# Shaping a minibinder against a RelE/ParE family toxin

A tyrosine flanked by glutamates sits on a helix of this target, a type II toxin-antitoxin system RelE/ParE family toxin from Bacteroidota. The binder was a helical miniprotein of 91 residues. All structures and effects described here were computed, and none was measured.

Target sequence: MGAYKISKECEIDISEIYEYGIEKFGLKQAQEYLIGLHNLFQTLTENSGIGTDASEFYLTLKRFVYKSHMVFYLQSESGIFIVRTLSQKYGLRTSFDIIISKK

Starting binder: DEFLELFDAEFFRALIDGSSPAGRASLRLLMLLMIRVVMRRLRRAGRPGSQALVRLYEEYRQYFEQNPDAEPTRESIEEFVRRIAEAVRAQ

This is the structural model for those sequences.
């Protein structure tokens, strides 16, 4: 059974989301958001086709909107690889230069 | 230490209870995220980076890479939280 993995860059993305959530909304709300992301990643592992095409940034990339963020992922042989989780406020082209270097 | 309040064993246990079997293996990545959060918050508070925390992060990362089917347990979560507390105090 496949599982999700996350990139080092996405670890930073999620840590920033969590810390911001703690600061602005408190620990409980930040924990709930993180549980929601985990649940989404599990869903994407089982139903990777529910995301929309994001190949304009990288071949075979998909995306899925979760609340105020956009989850970018690739299918892999062992499951799903979460590349980035980005606020919709940032420029997406610059954010994906790191994906190319990781591959 | 106020940074240790971020590590809540009950939070991780709730994640385990709500996870599918495949999802439990992926919880190891959230454990790694929590170490990163501690390191960042200590840095922002003006405390120098801890080699103990860096080594702990790499130890868990290597362990999880070598053991892709390992599932967190209540015991391993409690040990995880304890080791973070020790690494924070070692600064």
């Amino acid at each position: 059974m496949g599982a999700y993995k996350i990139s080092k860059e996405c670890e930073i993305d999620i840590s920033e989301i969590y810390e911001y959530g703690i600061e602005k909304f408190g620990l409980k709300q930040a924990q709930e958001y993180l549980i929601g992301l985990h649940n989404l990643f599990q869903t994407l592992t089982e139903n990777s086709g529910i995301g929309t095409d994001a190949s304009e940034f990288y071949l075979t990339l998909k995306r899925f909107v979760y609340k105020s963020h956009m989850v970018f992922y690739l299918q892999s042989e062992s499951g799903i690889f979460i590349v980035r989780t980005l606020s919709q406020k940032y420029g997406l082209r610059t954010s994906f230069d790191i994906i190319i270097s990781k591959k | 230490d106020e940074f240790l309040e971020l590590f809540d064993a009950e939070f991780f246990r709730a994640l385990i209870d709500g996870s599918s079997p495949a999802g439990r293996a992926s919880l190891r990545l959230l454990m790694l995220l929590m170490i990163r959060v501690v390191m960042r918050r200590l840095r922002r508070a003006g405390r120098p980076g801890s080699q103990a925390l860096v080594r702990l992060y790499e130890e868990y990362r290597q362990y999880f890479e070598q053991n892709p089917d390992a599932e967190p347990t209540r015991e391993s979560i409690e040990e995880f939280v304890r080791r973070i507390a020790e690494a924070v105090r070692a600064q």

Each step mutated the running best and was compared with it. Mutations were carried forward only when the variant ranked better.

## 1. S20G

Binder Ser20, in a loop, made a backbone hydrogen bond with target Gln42. Glycine was predicted to be neutral. It kept no steady contact, so that bond probably contributed little.

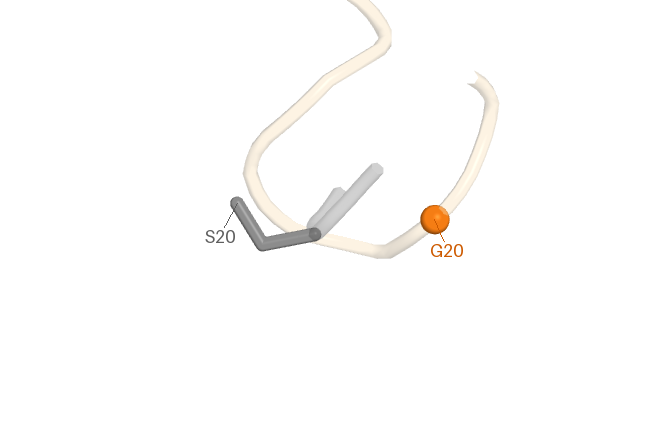
S20G, with the old binder laid onto the new pose and no target residue near enough to draw; close-ups show old side chains gray, new ones orange and target residues blue. These views use one predicted model apiece and draw its polar contacts as dashes; the text counts only contacts that most of the models share.

## 2. R40Y

Arg40, on binder helix 3, hydrogen-bonded to target Ser15 and formed a salt bridge with Glu19. With tyrosine, predicted affinity fell. The variant could not be placed reliably, perhaps because a neutral ring cannot replace that charge pair.

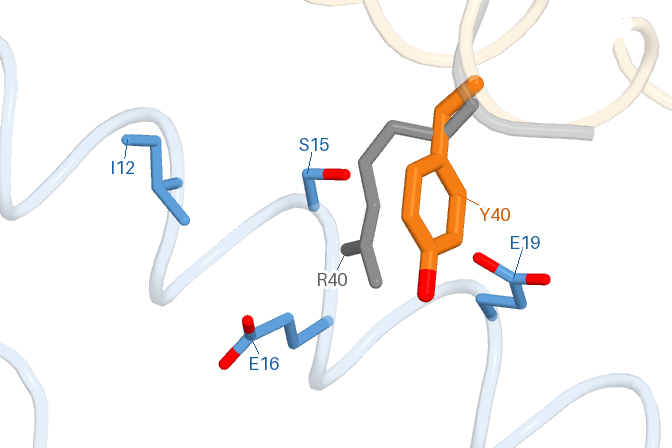
R40Y with target Ile12, Ser15, Glu16 and Glu19.

## 3. R44K

Binder Arg44, a turn further along, also paired with target Glu19. Lysine left the ranking essentially unchanged. It paired with target Glu23 instead, suggesting that either cation suits this acidic patch.

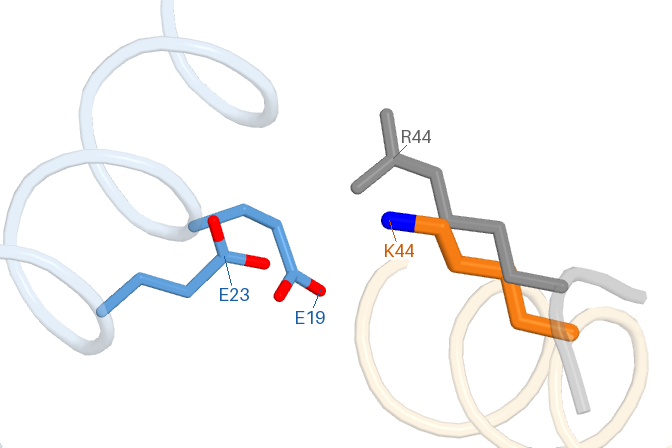
R44K with target Glu19 and Glu23.

## 4. L32T

Leu32, on binder helix 3, only grazed target Glu11. Threonine was computed to be neutral. It made no lasting contact, but there had been little to lose.

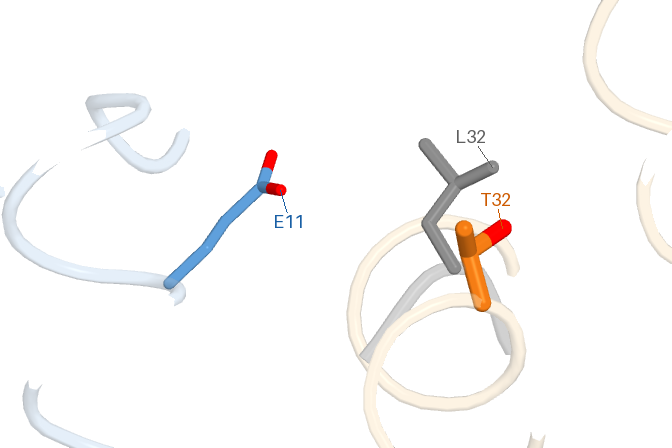
L32T with target Glu11.

## 5. E5M

Glu5, on binder helix 1, lay at the fringe of target Leu27. Methionine brought no predicted gain or loss. It brushed target Leu27 and Gln31, and binder Leu6 gained a backbone hydrogen bond to target Tyr18, apparently of little value.

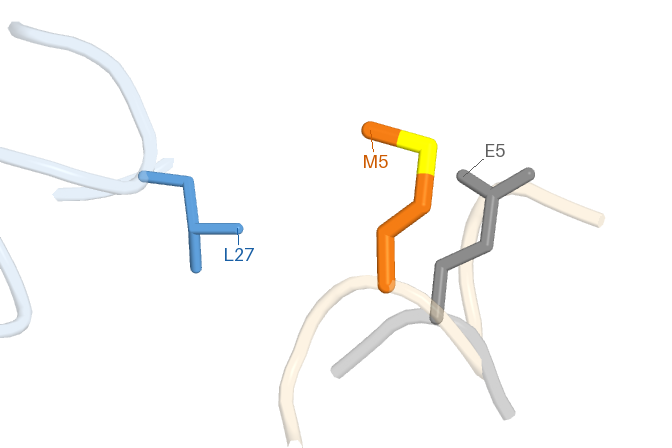
E5M with target Leu27.

## 6. E5Y/L33S/V37N

Binder Glu5 skimmed target Leu27. On helix 3, Leu33 lay against target Ile14 and Ser15, and Val37 against target Tyr18 and Glu19. The triple mutant ranked worse. Its pose was uncertain; making two hydrophobic contact residues polar is a plausible cause, though no mutation was isolated.

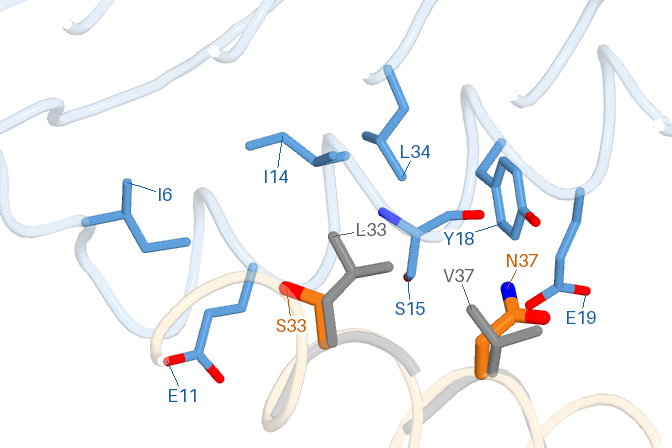
L33S/V37N laid onto the earlier design's pose, with target residues including Ile14, Ser15, Tyr18 and Glu19.

## 7. L15V

Leu15, on binder helix 2, touched target Ile35 and His38. Predicted affinity held level with valine. The shorter side chain kept only Ile35, while binder Leu33 gained target Leu34, possibly compensating.

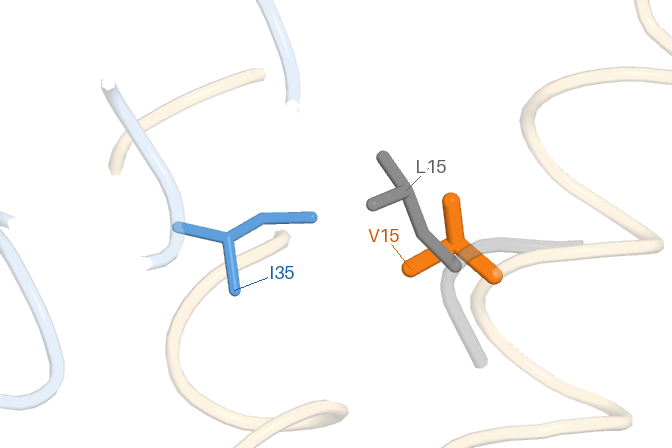
L15V with target Ile35, the old binder laid onto the new pose.

## 8. E5P/R36V/R41Y

All three binder residues made only light contact: Glu5 with target Leu27, and on helix 3, Arg36 with target Glu11, Ile12 and Ser15, and Arg41 with target Glu19. The combination was predicted to be neutral. The replacements also stayed marginal, which may explain this, although binder Leu29 lost target Ile6 and binder Leu33 lost target Ser15.

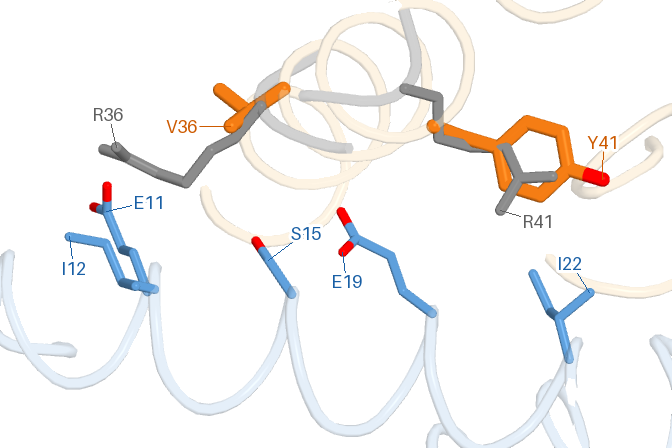
R36V/R41Y with target Glu11, Ile12, Ser15, Glu19 and Ile22.

## 9. S19T

Binder Ser19, in a loop, hydrogen-bonded to target His38. Threonine ranked about the same. The bond survived, presumably because both residues carry a hydroxyl.

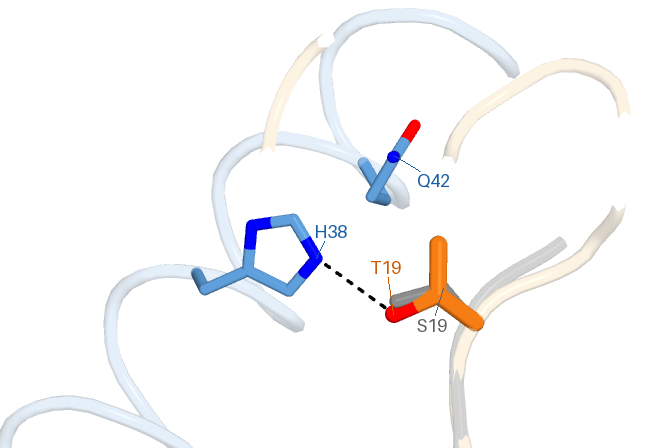
S19T with target His38 and Gln42.

## 10. A14R/A22S/L33I

Ala14, on binder helix 2, had no steady partner. On helix 3, Ala22 grazed the target's N-terminus and Leu33 met target Ile14 and Ser15. Together the mutations gave a predicted gain, and the variant became the running best.

Binder Ile33 reached target Glu11 and Tyr18 as well as the old partners, and Ser22 made a backbone hydrogen bond with target His38. Arg14 had no steady contact, while binder Arg41 gained a salt bridge to target Glu19. Broader packing and the new polar bonds may all have helped; no single mutation can be credited.

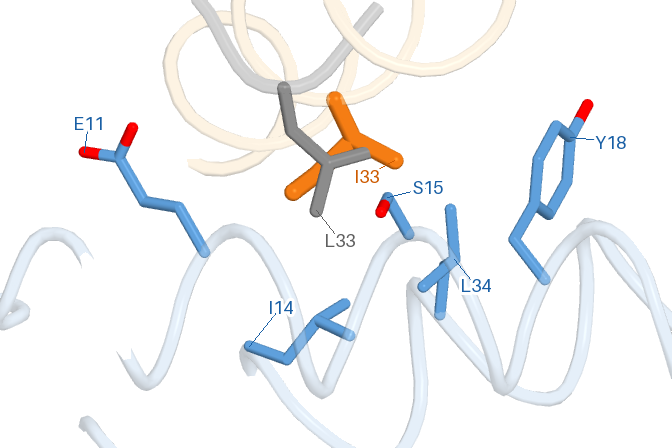
L33I with target Glu11, Ile14, Ser15, Tyr18 and Leu34.

## 11. A25I

Ala25, on binder helix 3, lightly touched target His38. Isoleucine was computed to be unfavorable. Its contact was just as slight, so the contacts do not explain the loss; the extra bulk may have fitted poorly.

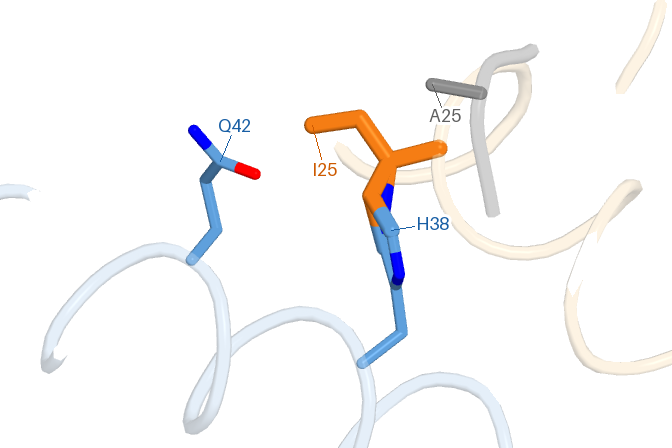
A25I with target His38 and Gln42.

## 12. R61M

Arg61, on binder helix 4, hydrogen-bonded to the backbone of target Ile6, lay along Lys8 and paired with Glu11. Methionine was predicted to be deleterious. It merely brushed target Lys8, suggesting that the charged, hydrogen-bonding tip of arginine mattered more than its length.

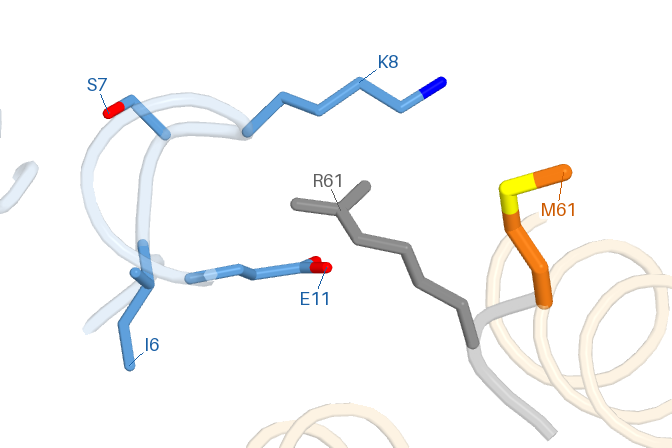
R61M with target Ile6, Ser7, Lys8 and Glu11.

## 13. E5V/V37H/R61N

Binder Glu5 bordered target Leu27, Val37 rested on target Ser15, Tyr18 and Glu19, and Arg61 bridged target Ile6 and Glu11. Predicted affinity fell sharply. No dependable pose emerged. Losing Arg61 probably contributed, given step 12, but the other mutations may have added to the damage.

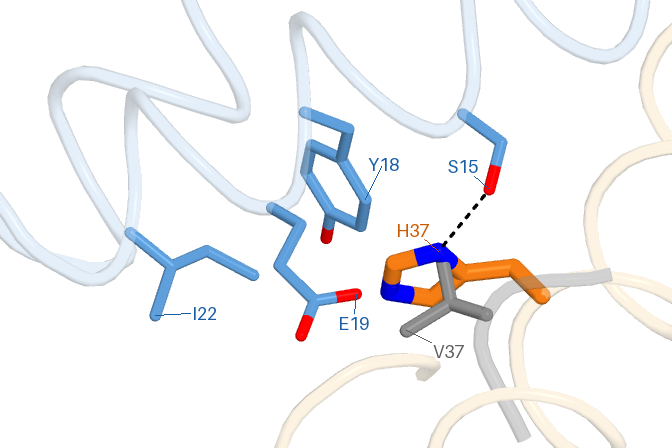
V37H with target Ser15, Tyr18, Glu19 and Ile22.

## 14. R36F

Binder Arg36 by now lay against target Glu11 and formed a salt bridge with it. Phenylalanine was computed to be favorable and joined the running best.

The ring covered target Lys8, Glu11 and Ile12. Charged residues have nonpolar stems, and burying these beside an isoleucine probably outweighed the salt bridge. Valine, in step 8, had offered far less surface. Elsewhere, binder Phe11 and Leu15 left target Ile35, gaining Leu27 and Gln31 respectively, and binder Ala25 settled against target His38.

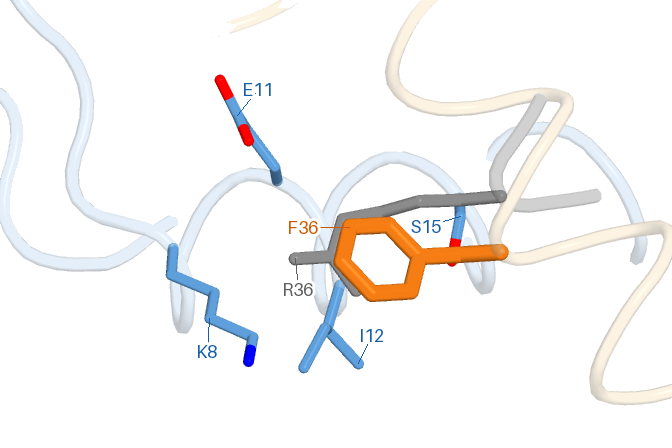
R36F with target Lys8, Glu11, Ile12 and Ser15.

## 15. V37I

Binder Val37 at this point contacted target Ser15. Isoleucine made no appreciable difference to the ranking. It also reached target Tyr18 and Glu19, so additional contact alone was evidently not enough for a predicted gain.

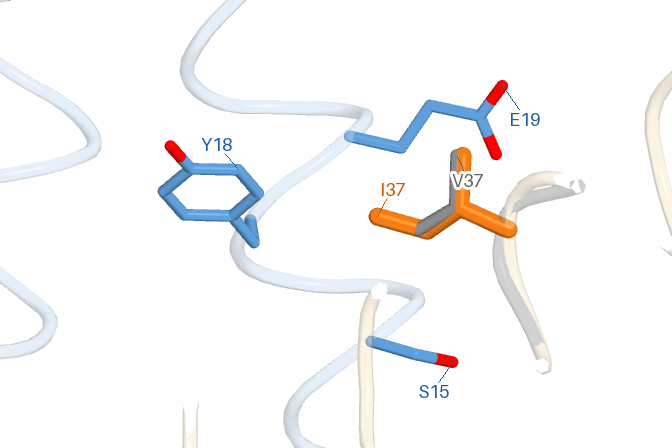
V37I with target Ser15, Tyr18 and Glu19.

## 16. R40I

Binder Arg40 hydrogen-bonded to the side chain and backbone of target Ser15, leaned on Glu16 and paired with Glu19. Isoleucine produced a predicted loss. It touched both glutamates but lost the polar bonds, and other contacts rearranged. As with tyrosine, an uncharged side chain seemed a poor match for this acidic spot.

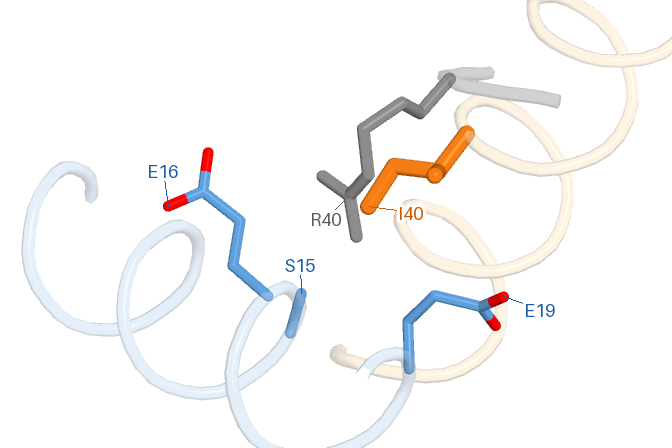
R40I with target Ser15, Glu16 and Glu19.

## 17. F11M

Phe11, on binder helix 2, sat against target Leu27 and Gln31. With methionine, predicted affinity rose, and the mutation was carried forward. Met11 kept target Leu27 and made a backbone hydrogen bond with Gln31, while binder Leu15 regained target Ile35. A slimmer, flexible side chain may have let the helix seat better.

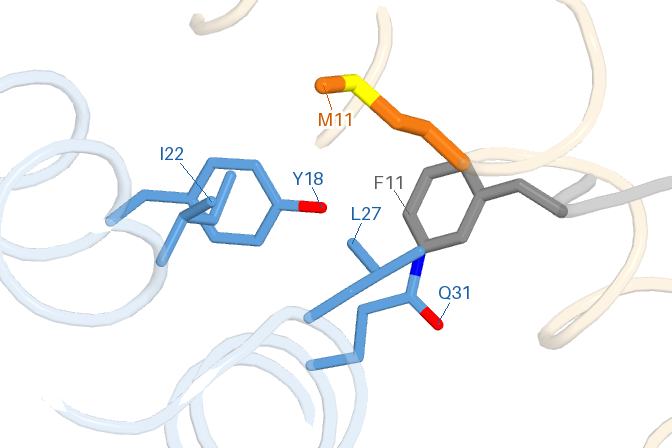
F11M with target Tyr18, Ile22, Leu27 and Gln31.

## 18. R41L

Binder Arg41 lay against target Glu19 and formed a salt bridge with it. The leucine variant ranked far worse.

Leu41 still touched target Glu19, but the pose shifted. Despite some new contacts, binder Met11, Ser22 and Ala25 lost interactions with target Gln31, Asn39 and His38 respectively. The salt bridge probably helped hold this pose. It had not yet formed in step 8, which may be why tyrosine was tolerated in that combination.

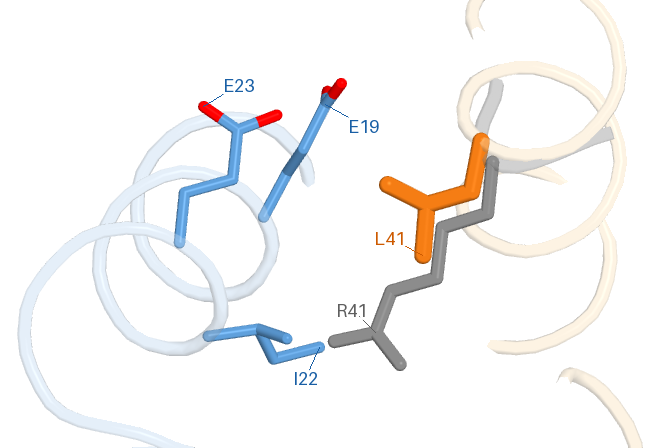
R41L with target Glu19, Ile22 and Glu23, the old binder laid onto the new pose.

## 19. F36R

Binder Phe36 covered target Lys8, Glu11 and Ile12. Restoring arginine caused a large predicted loss. The salt bridge to target Glu11 returned, but contact with Lys8 and Ile12 disappeared, and binder Met11, Ala25 and Leu29 also lost interactions. This supported the inference that broad nonpolar coverage suits this position better than a charge pair.

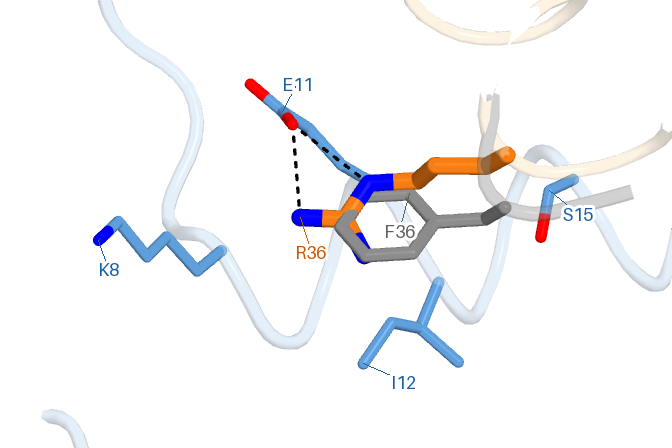
F36R with target Lys8, Glu11, Ile12 and Ser15.

## The resulting design

The overall best came from step 17 and carried F11M/A14R/A22S/L33I/R36F. It ranked far better than the start, and its interface was predicted with confidence.

Final binder: DEFLELFDAEMFRRLIDGSSPSGRASLRLLMLIMIFVVMRRLRRAGRPGSQALVRLYEEYRQYFEQNPDAEPTRESIEEFVRRIAEAVRAQ

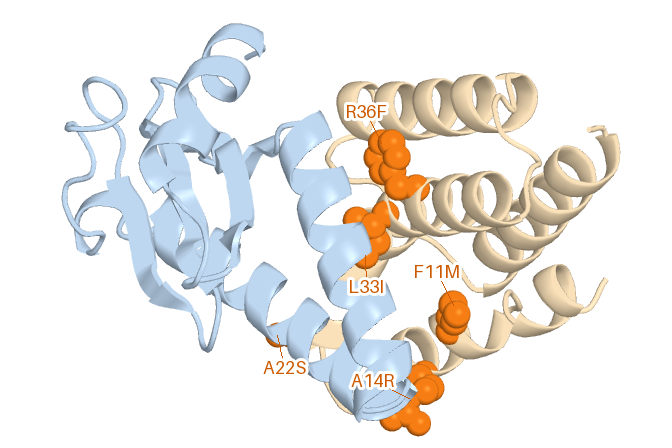
The final complex, with the target pale blue, the binder pale orange and side chains that differ from the start as orange spheres.

## What the target wants

The predictions favored a hydrophobic core on binder helix 3, where Leu29, Leu30, Ile33 and Met34 together covered target Ile14, Tyr18 and Leu34. Beside it they favored a broad aromatic side chain at binder position 36, over target Lys8, Glu11 and Ile12, and accepted valine or isoleucine at 37. On helix 2, flexible methionine was preferred to phenylalanine at 11, against target Leu27 and Gln31.

Around this core they favored positive charge: binder Arg40 and Arg41 at target Glu19, and binder Arg61 at target Glu11 and the Ile6 backbone. Position 44 accepted arginine or lysine.

The predictions argued against uncharged replacements for the salt-bridging arginines at 40, 41 and 61, arginine at 36 and isoleucine at 25. Polar residues at 33 and 37 were also suspect, though tested only in combinations. Binder positions 5, 15, 19, 20 and 32 tolerated the single mutations tried, with no predicted gain.